User: The target is a STAS domain-containing protein from Mycobacteriaceae: MTITPLHGHSRPHARATHSDRLSVSTRSWGPRSARHICIAVRGEVDTVNAKDFAVAVCEAADGHAVVEVDLQALGFLAVDGIAALHAINAQLLRHDVAWSVTPSRAVSRLLTLCDPEGVIPRADAPAEPSAAEPA

The starting design is an 86-residue minibinder: SDEAVERLYSILMKMLRRFRKALASGDPDEEGATEAFREVEREVKKAYEEVVKENGGNEELEDMVAFFMKFFRKIMEFILDLMKLN

The two are predicted to dock like this:
């Protein structure tokens, strides 16, 4: 019996985007009807490269139903990067893409200040039940 | 200082929420995204003027408005850039 099997394999695929201070790599998997991708961003996002950051994330996300953006290795994120995250969010929502961001500690602090309502979906640790104090 | 700053900040966060909803809802094109930004711009200016009338102007309020106006504009500009990816 020889039914032609699917030749495509779920494989890690790193796609690096190079700039002086920004590197992007990707890994995608899952069925063709509901592709997942993890977009890992390393380095720094500043006023100069925030547009490149937003474009790289959205280009990598294209064709995927679920997007995870891993910012744990970002050493610095300028406020322009938060504006980029809001733009990414609007673009992905318009295309019905589910997404989340895993922030570094520094990014998490900035999101608390600039996104207090938590519009940017975060993949955080389980919420604590105890009362939180305002800072 | 504290009351005026917190009041203006609360209004600005409300405007950010409305702006994001306008950009994500319906089927906006480039003209719709630009109009959403201009509506927020008008509302931010009104809110600033009202806070200044009640509390007087100061550098902190001016810096906050300038910061958020640049922030909203950058969000619009990045969205317009992302709309062009296909």

Where do they meet?

Model: Every structure and change in binding here is computed, not measured. Binder helix 3 lies against two helical stretches of the target, A50 to E59 and V79 to R94. It presents hydrophobic side chains, including F71, I75, F78, I79 and L82, while its K74 and D81 form salt bridges with target D80 and K51. Binder helix 1 reaches the target loop carrying P116, E117 and V119. This is our first working design, meaning the best so far, on which each new design is built and judged.

User: Do M13->I, D81->N and L82->Q together hurt or help binding?

Model: They are predicted to hurt badly, and none is kept. Binder M13 originally rests on target P116, D81 pairs with target K51, and L82 sits among target A54, V55, C58, A87, I88 and Q91. The variant cannot be placed reliably. Losing a charge pair and putting an amide in a greasy pocket are plausible causes, but their effects cannot be separated.

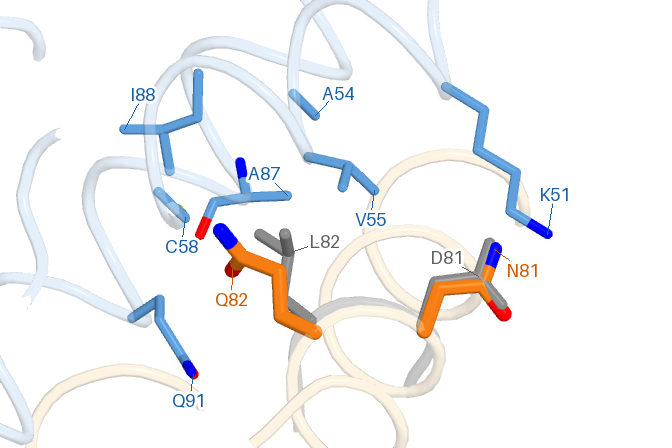
L82->Q and D81->N are laid onto the earlier pose near target K51, V55 and I88, with old side chains gray, new ones orange and target residues blue. The close-ups each come from a single predicted structure, whose polar contacts are dashed; only those that persist from model to model count as bonds in the text.

User: What is the impact of R20->M, P28->K and F71->E on binding strength?

Model: Predicted strength falls sharply, so the working design stands. In it, binder R20 lies against target V119, loop residue P28 grazes target R94, and F71 covers target V79, I82, A83 and H86. No trustworthy pose emerges for the variant. A carboxylate probably suits that largely nonpolar patch poorly, though the other mutations may contribute.

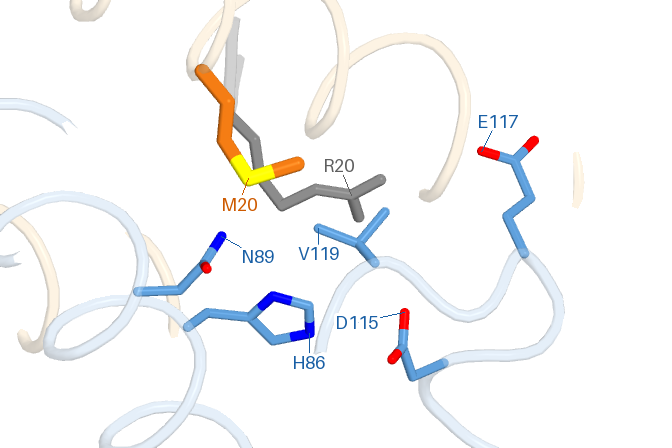
R20->M is overlaid on the earlier pose beside target H86, D115, E117 and V119.

User: Does L16->F outperform the working design?

Model: Yes, by a wide predicted margin, and F16 is carried forward. Leucine at this helix 1 position only brushes target H86 and C114, whereas phenylalanine settles against H86. The larger, flat ring seems to fill a gap and give the histidine a broad surface to lean on.

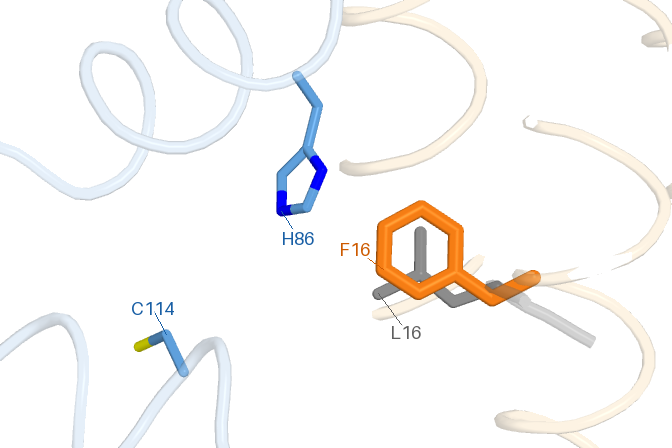
L16->F is shown with target H86 and C114.

User: Should I79->L go into the affinity-maturation round?

Model: Yes, it is expected to boost binding, and it joins the working design. This helix 3 residue shifts from target A87 and A90 to A90 and Q91. Leucine has the same size as isoleucine but branches farther from the backbone, which may fit this surface better and generally suits a helix.

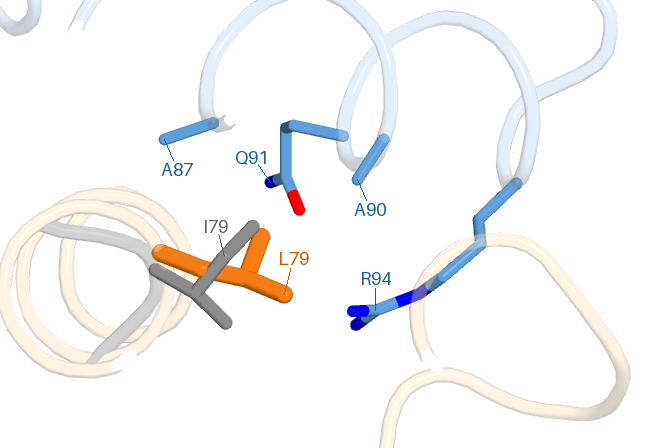
I79->L appears beside target A87, A90, Q91 and R94.

User: Which direction does binding move with F71->L?

Model: Downward in the prediction, so F71 stays. Its ring extends from helix 3 across target V79, I82 and A83, while leucine holds only A83. Both are hydrophobic, so the loss probably comes from covering less of the patch.

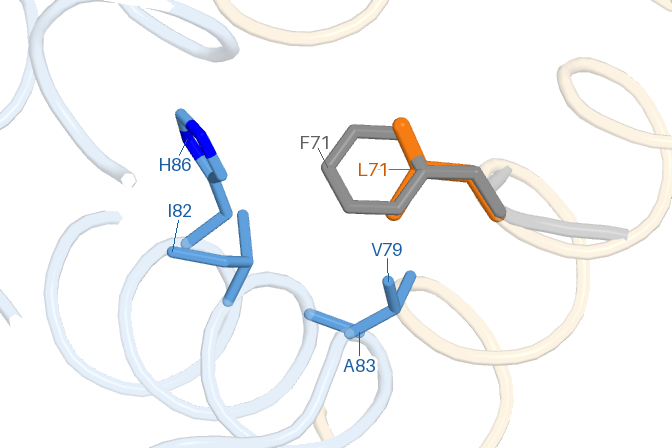
F71->L is drawn against target V79, I82, A83 and H86.

User: Would a design with L23->M, D27->E and L79->H be preferred for engaging the target?

Model: No, the working design is predicted to bind far better. Binder M23, in helix 1, gains a backbone hydrogen bond to target R94, and loop position 27 has no stable contact either way. However, H79 gives up leucine's fit against target A90 and Q91, merely skimming A87 and R94, and binder M83 loses target R94. That lost packing may outweigh the new bond.

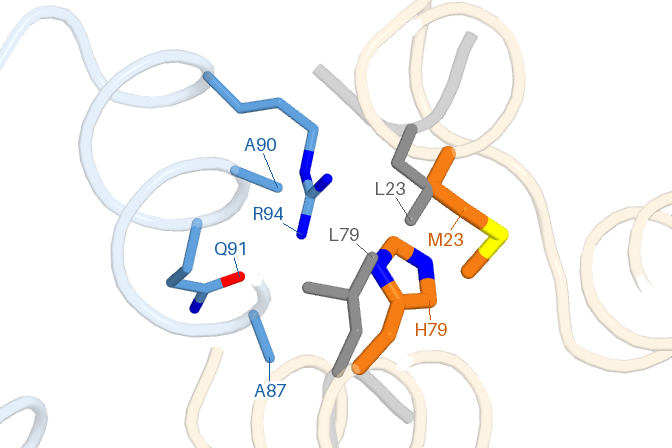
L79->H and L23->M are shown near target A87, A90, Q91 and R94.

User: Does F16->L help or hurt?

Model: It hurts predicted binding greatly, and F16 is retained. Restoring leucine removes the close contact with target H86 and leaves only a glancing one with target C114. The ring thus appears just as valuable with binder L79 in place.

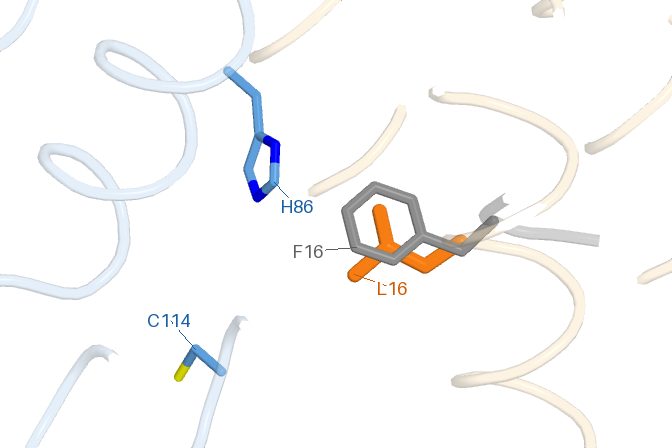
F16->L appears with target H86 and C114.

User: How do R17->K, D27->M and L85->K affect binding strength?

Model: Computed strength drops steeply, and all three are discarded. In helix 1, K17 keeps the charge but loses arginine's salt bridge to target E117. Binder M27 just grazes target R94. Near the end of helix 3, K85 loosens leucine's contact with target V55 and E59, and binder L82 loses its backbone hydrogen bond to target Q91. The damage may be spread across both helices.

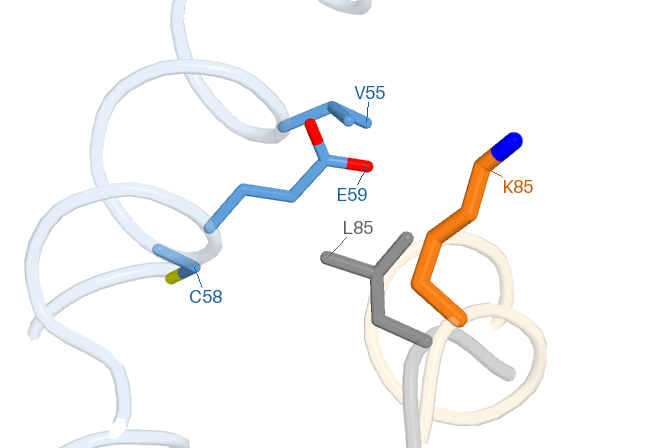
L85->K is drawn beside target V55, C58 and E59.

User: Does the design with F67->L, L82->K and L85->Y outperform the working design?

Model: No, it is predicted to underperform severely and is set aside. In the working design, these helix 3 residues meet target V79, the pocket around C58 and I88, and V55 and E59, respectively. The variant's placement is too uncertain to give new contacts. Burying a lysine in the pocket is a likely cost, though it is not tested alone.

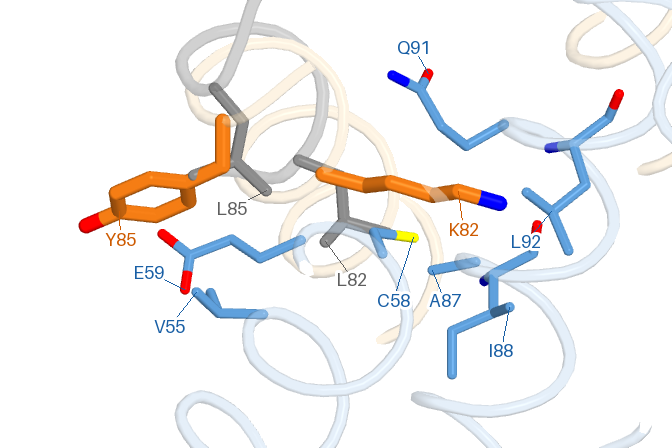
L82->K and L85->Y are superimposed on the earlier pose near target V55, C58, E59 and I88.

User: Should V5->L, E6->R and M13->L be taken forward?

Model: Yes, they improve modelled binding, and all three enter the working design. All lie in helix 1, where positions 5 and 6 have no lasting target contact before or after. Binder L13 rests on target P116, as methionine does. The contacts do not explain the gain, and no single mutation can take the credit.

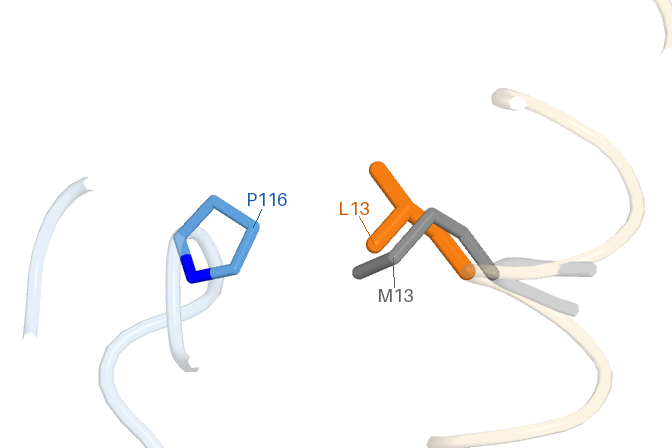
M13->L is shown against target P116.

User: Which way does binding go with K14->R, K70->H and I75->A?

Model: Predicted binding goes down, so none is adopted. Binder position 14 stays out of contact, and H70 gains a hydrogen bond to target D80. But I75 in helix 3 spans target A83, H86 and A87, while alanine reaches only A83. Binder P28 also slips from target R94. Trimming a central hydrophobic side chain plausibly costs more than the new bond repays.

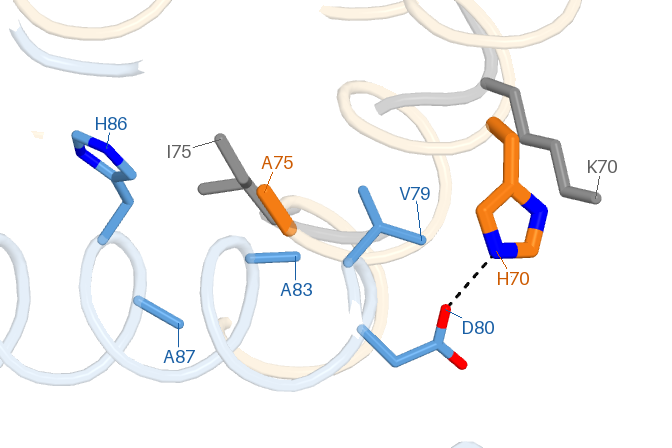
I75->A and K70->H appear with target D80, A83, H86 and A87.

User: Would M83->V be preferred over the working design?

Model: No, neither is predicted to bind better, and M83 stays. Methionine reaches from helix 3 to lie along target R94, while the shorter valine only skims target Q91 and R94. That contact appears dispensable by itself.

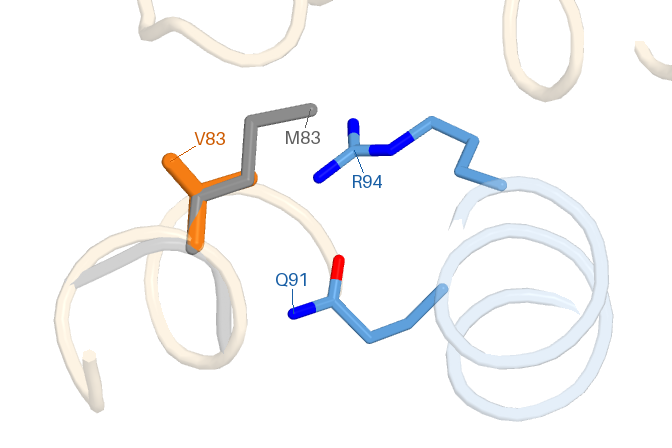
M83->V is drawn near target Q91 and R94.

User: Does D2->E hurt or help?

Model: Neither, by the prediction, so D2 remains. It sits at the start of helix 1, where neither acidic side chain holds on to the target.

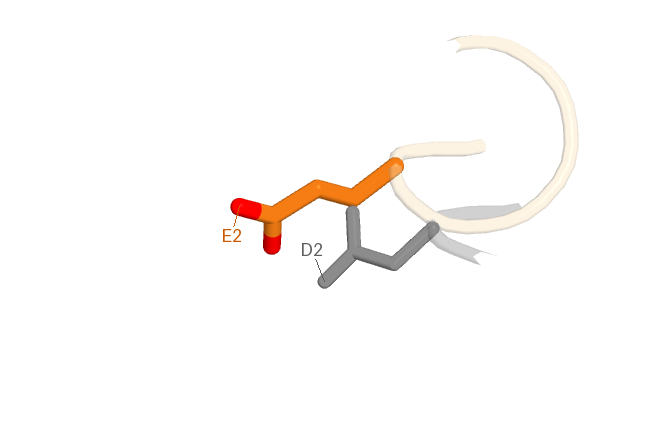
D2->E is shown with no target residue close enough to draw.

User: What does S10->A do to binding strength?

Model: Expected strength is essentially unaffected, and S10 is kept. Neither residue engages the target from this spot in helix 1. Alanine generally favors helices, but that brings no evident benefit here.

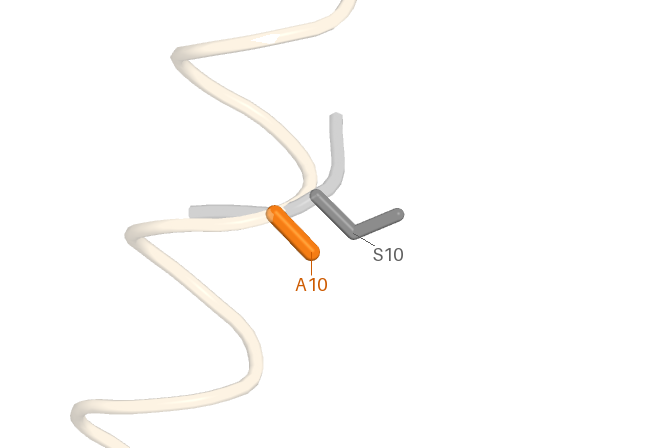
S10->A appears without any nearby target residue.

User: Does L82->G outperform the working design?

Model: No, its predicted binding is far weaker, so L82 stays. Leucine fills the pocket formed by target A54, V55, C58, A87, I88 and Q91, with a backbone hydrogen bond to Q91. Glycine keeps only a faint touch on Q91. It probably leaves the pocket empty and may also loosen helix 3. This single mutation supports the suspicion that losing L82 harms the earlier glutamine and lysine designs.

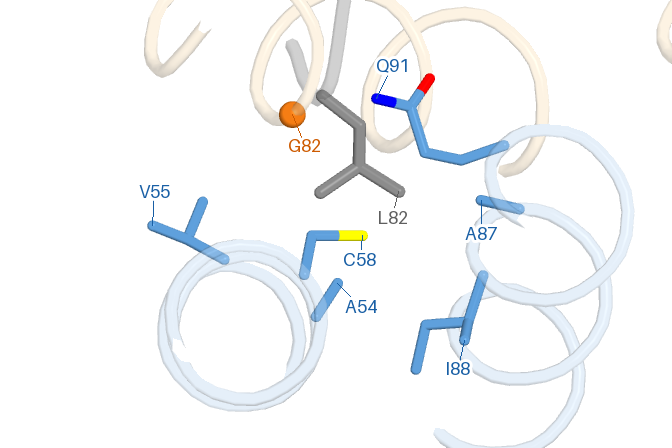
L82->G is shown among target A54, V55, C58, A87, I88 and Q91.

User: Does L85->I belong in the affinity-maturation round?

Model: It is optional, since modelled binding hardly changes, and the working design keeps L85. Isoleucine preserves the contact with target V55 and trades target E59 for C58. This end of helix 3 seems to accept either hydrophobic shape.

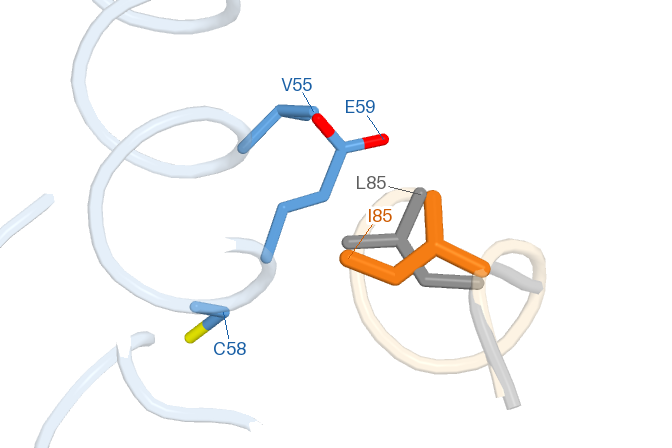
L85->I is drawn with target V55, C58 and E59.

User: Where does binding move with D29->Y?

Model: It stays about flat in the prediction, so D29 remains. This binder loop aspartate only brushes target R94, and tyrosine finds no stable partner. Binder R17 also stops lying against target E117, apparently at little cost.

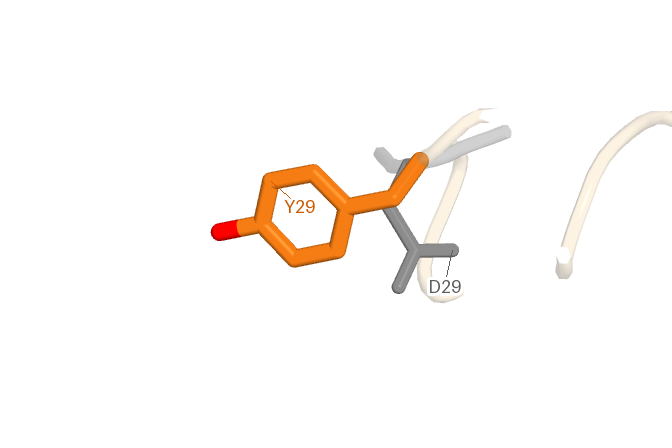
D29->Y is shown with no target residue in drawing range.

User: Would F71->L, D81->V and N86->D together be preferred?

Model: No, the two designs are predicted to bind about equally, and the working design is unchanged. Binder L71 holds target I82 and A83 but loses V79, while V81 touches target K51 without the salt bridge. The binder's last residue, previously unengaged, now as D86 forms hydrogen bonds to target Q91 and H95 and a salt bridge with R94.

Elsewhere, binder R20 and D27 gain salt bridges to target D115 and R94, and binder A24 meets target A90, while binder P28 and L85 lose target R94 and V55. Since F71->L alone is unfavorable, the new contacts may be compensating for it.

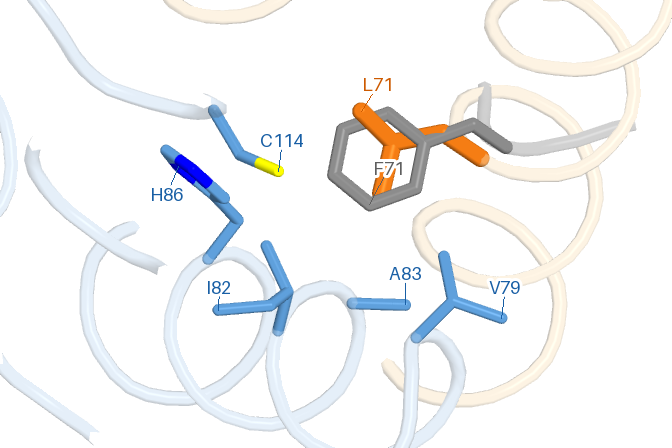
F71->L appears beside target V79, I82, A83, H86 and C114.

User: Does L79->H alone help or hurt?

Model: It hurts computed binding, so L79 is retained. Histidine gives up target A90 and Q91 and scarcely reaches A87, while binder A24 and M83 lose target L93 and R94. The polar ring seems to fit poorly and unsettle its neighbors. The drop is smaller than with L23->M and D27->E included, suggesting that histidine explains only part of that result.

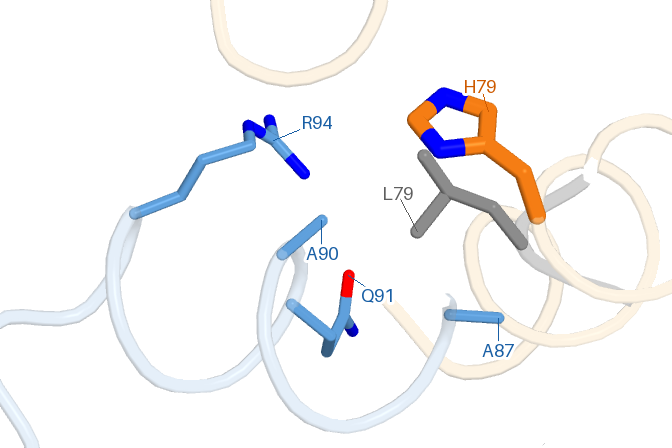
L79->H is drawn near target A87, A90, Q91 and R94.

User: Which design is best overall?

Model: It is the working design carrying V5->L, E6->R, M13->L, L16->F and I79->L: SDEALRRLYSILLKMFRRFRKALASGDPDEEGATEAFREVEREVKKAYEEVVKENGGNEELEDMVAFFMKFFRKIMEFLLDLMKLN

It is predicted to bind far better than the start, and its interface is modelled with confidence.

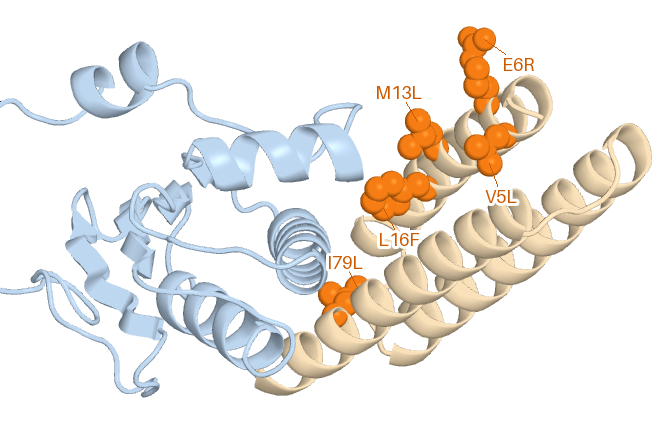
The whole final complex shows the target in pale blue and the binder in pale orange, with side chains that differ from the start as orange spheres.

User: What does this target want from a binder?

Model: The predictions favor a well-fitted hydrophobic face on helix 3, backed by an aromatic ring on helix 1. The clearest preferences are binder F16 against target H86 and binder L82 in the pocket between the target's helices. Leucine is favored over isoleucine or histidine at binder position 79, and phenylalanine over leucine at 71. Keeping binder I75, R17 near target E117, and D81 opposite target K51 looks sensible, though that evidence comes from combined mutations. Binder F78 makes broad contact but is never varied.

Binder positions 2, 10, 29 and 83 tolerate the substitutions tried, and 85 accepts isoleucine. The predictions argue against shrinking the central hydrophobic side chains or making them polar or charged, and an added hydrogen bond nearby should not be counted on to make up for lost packing.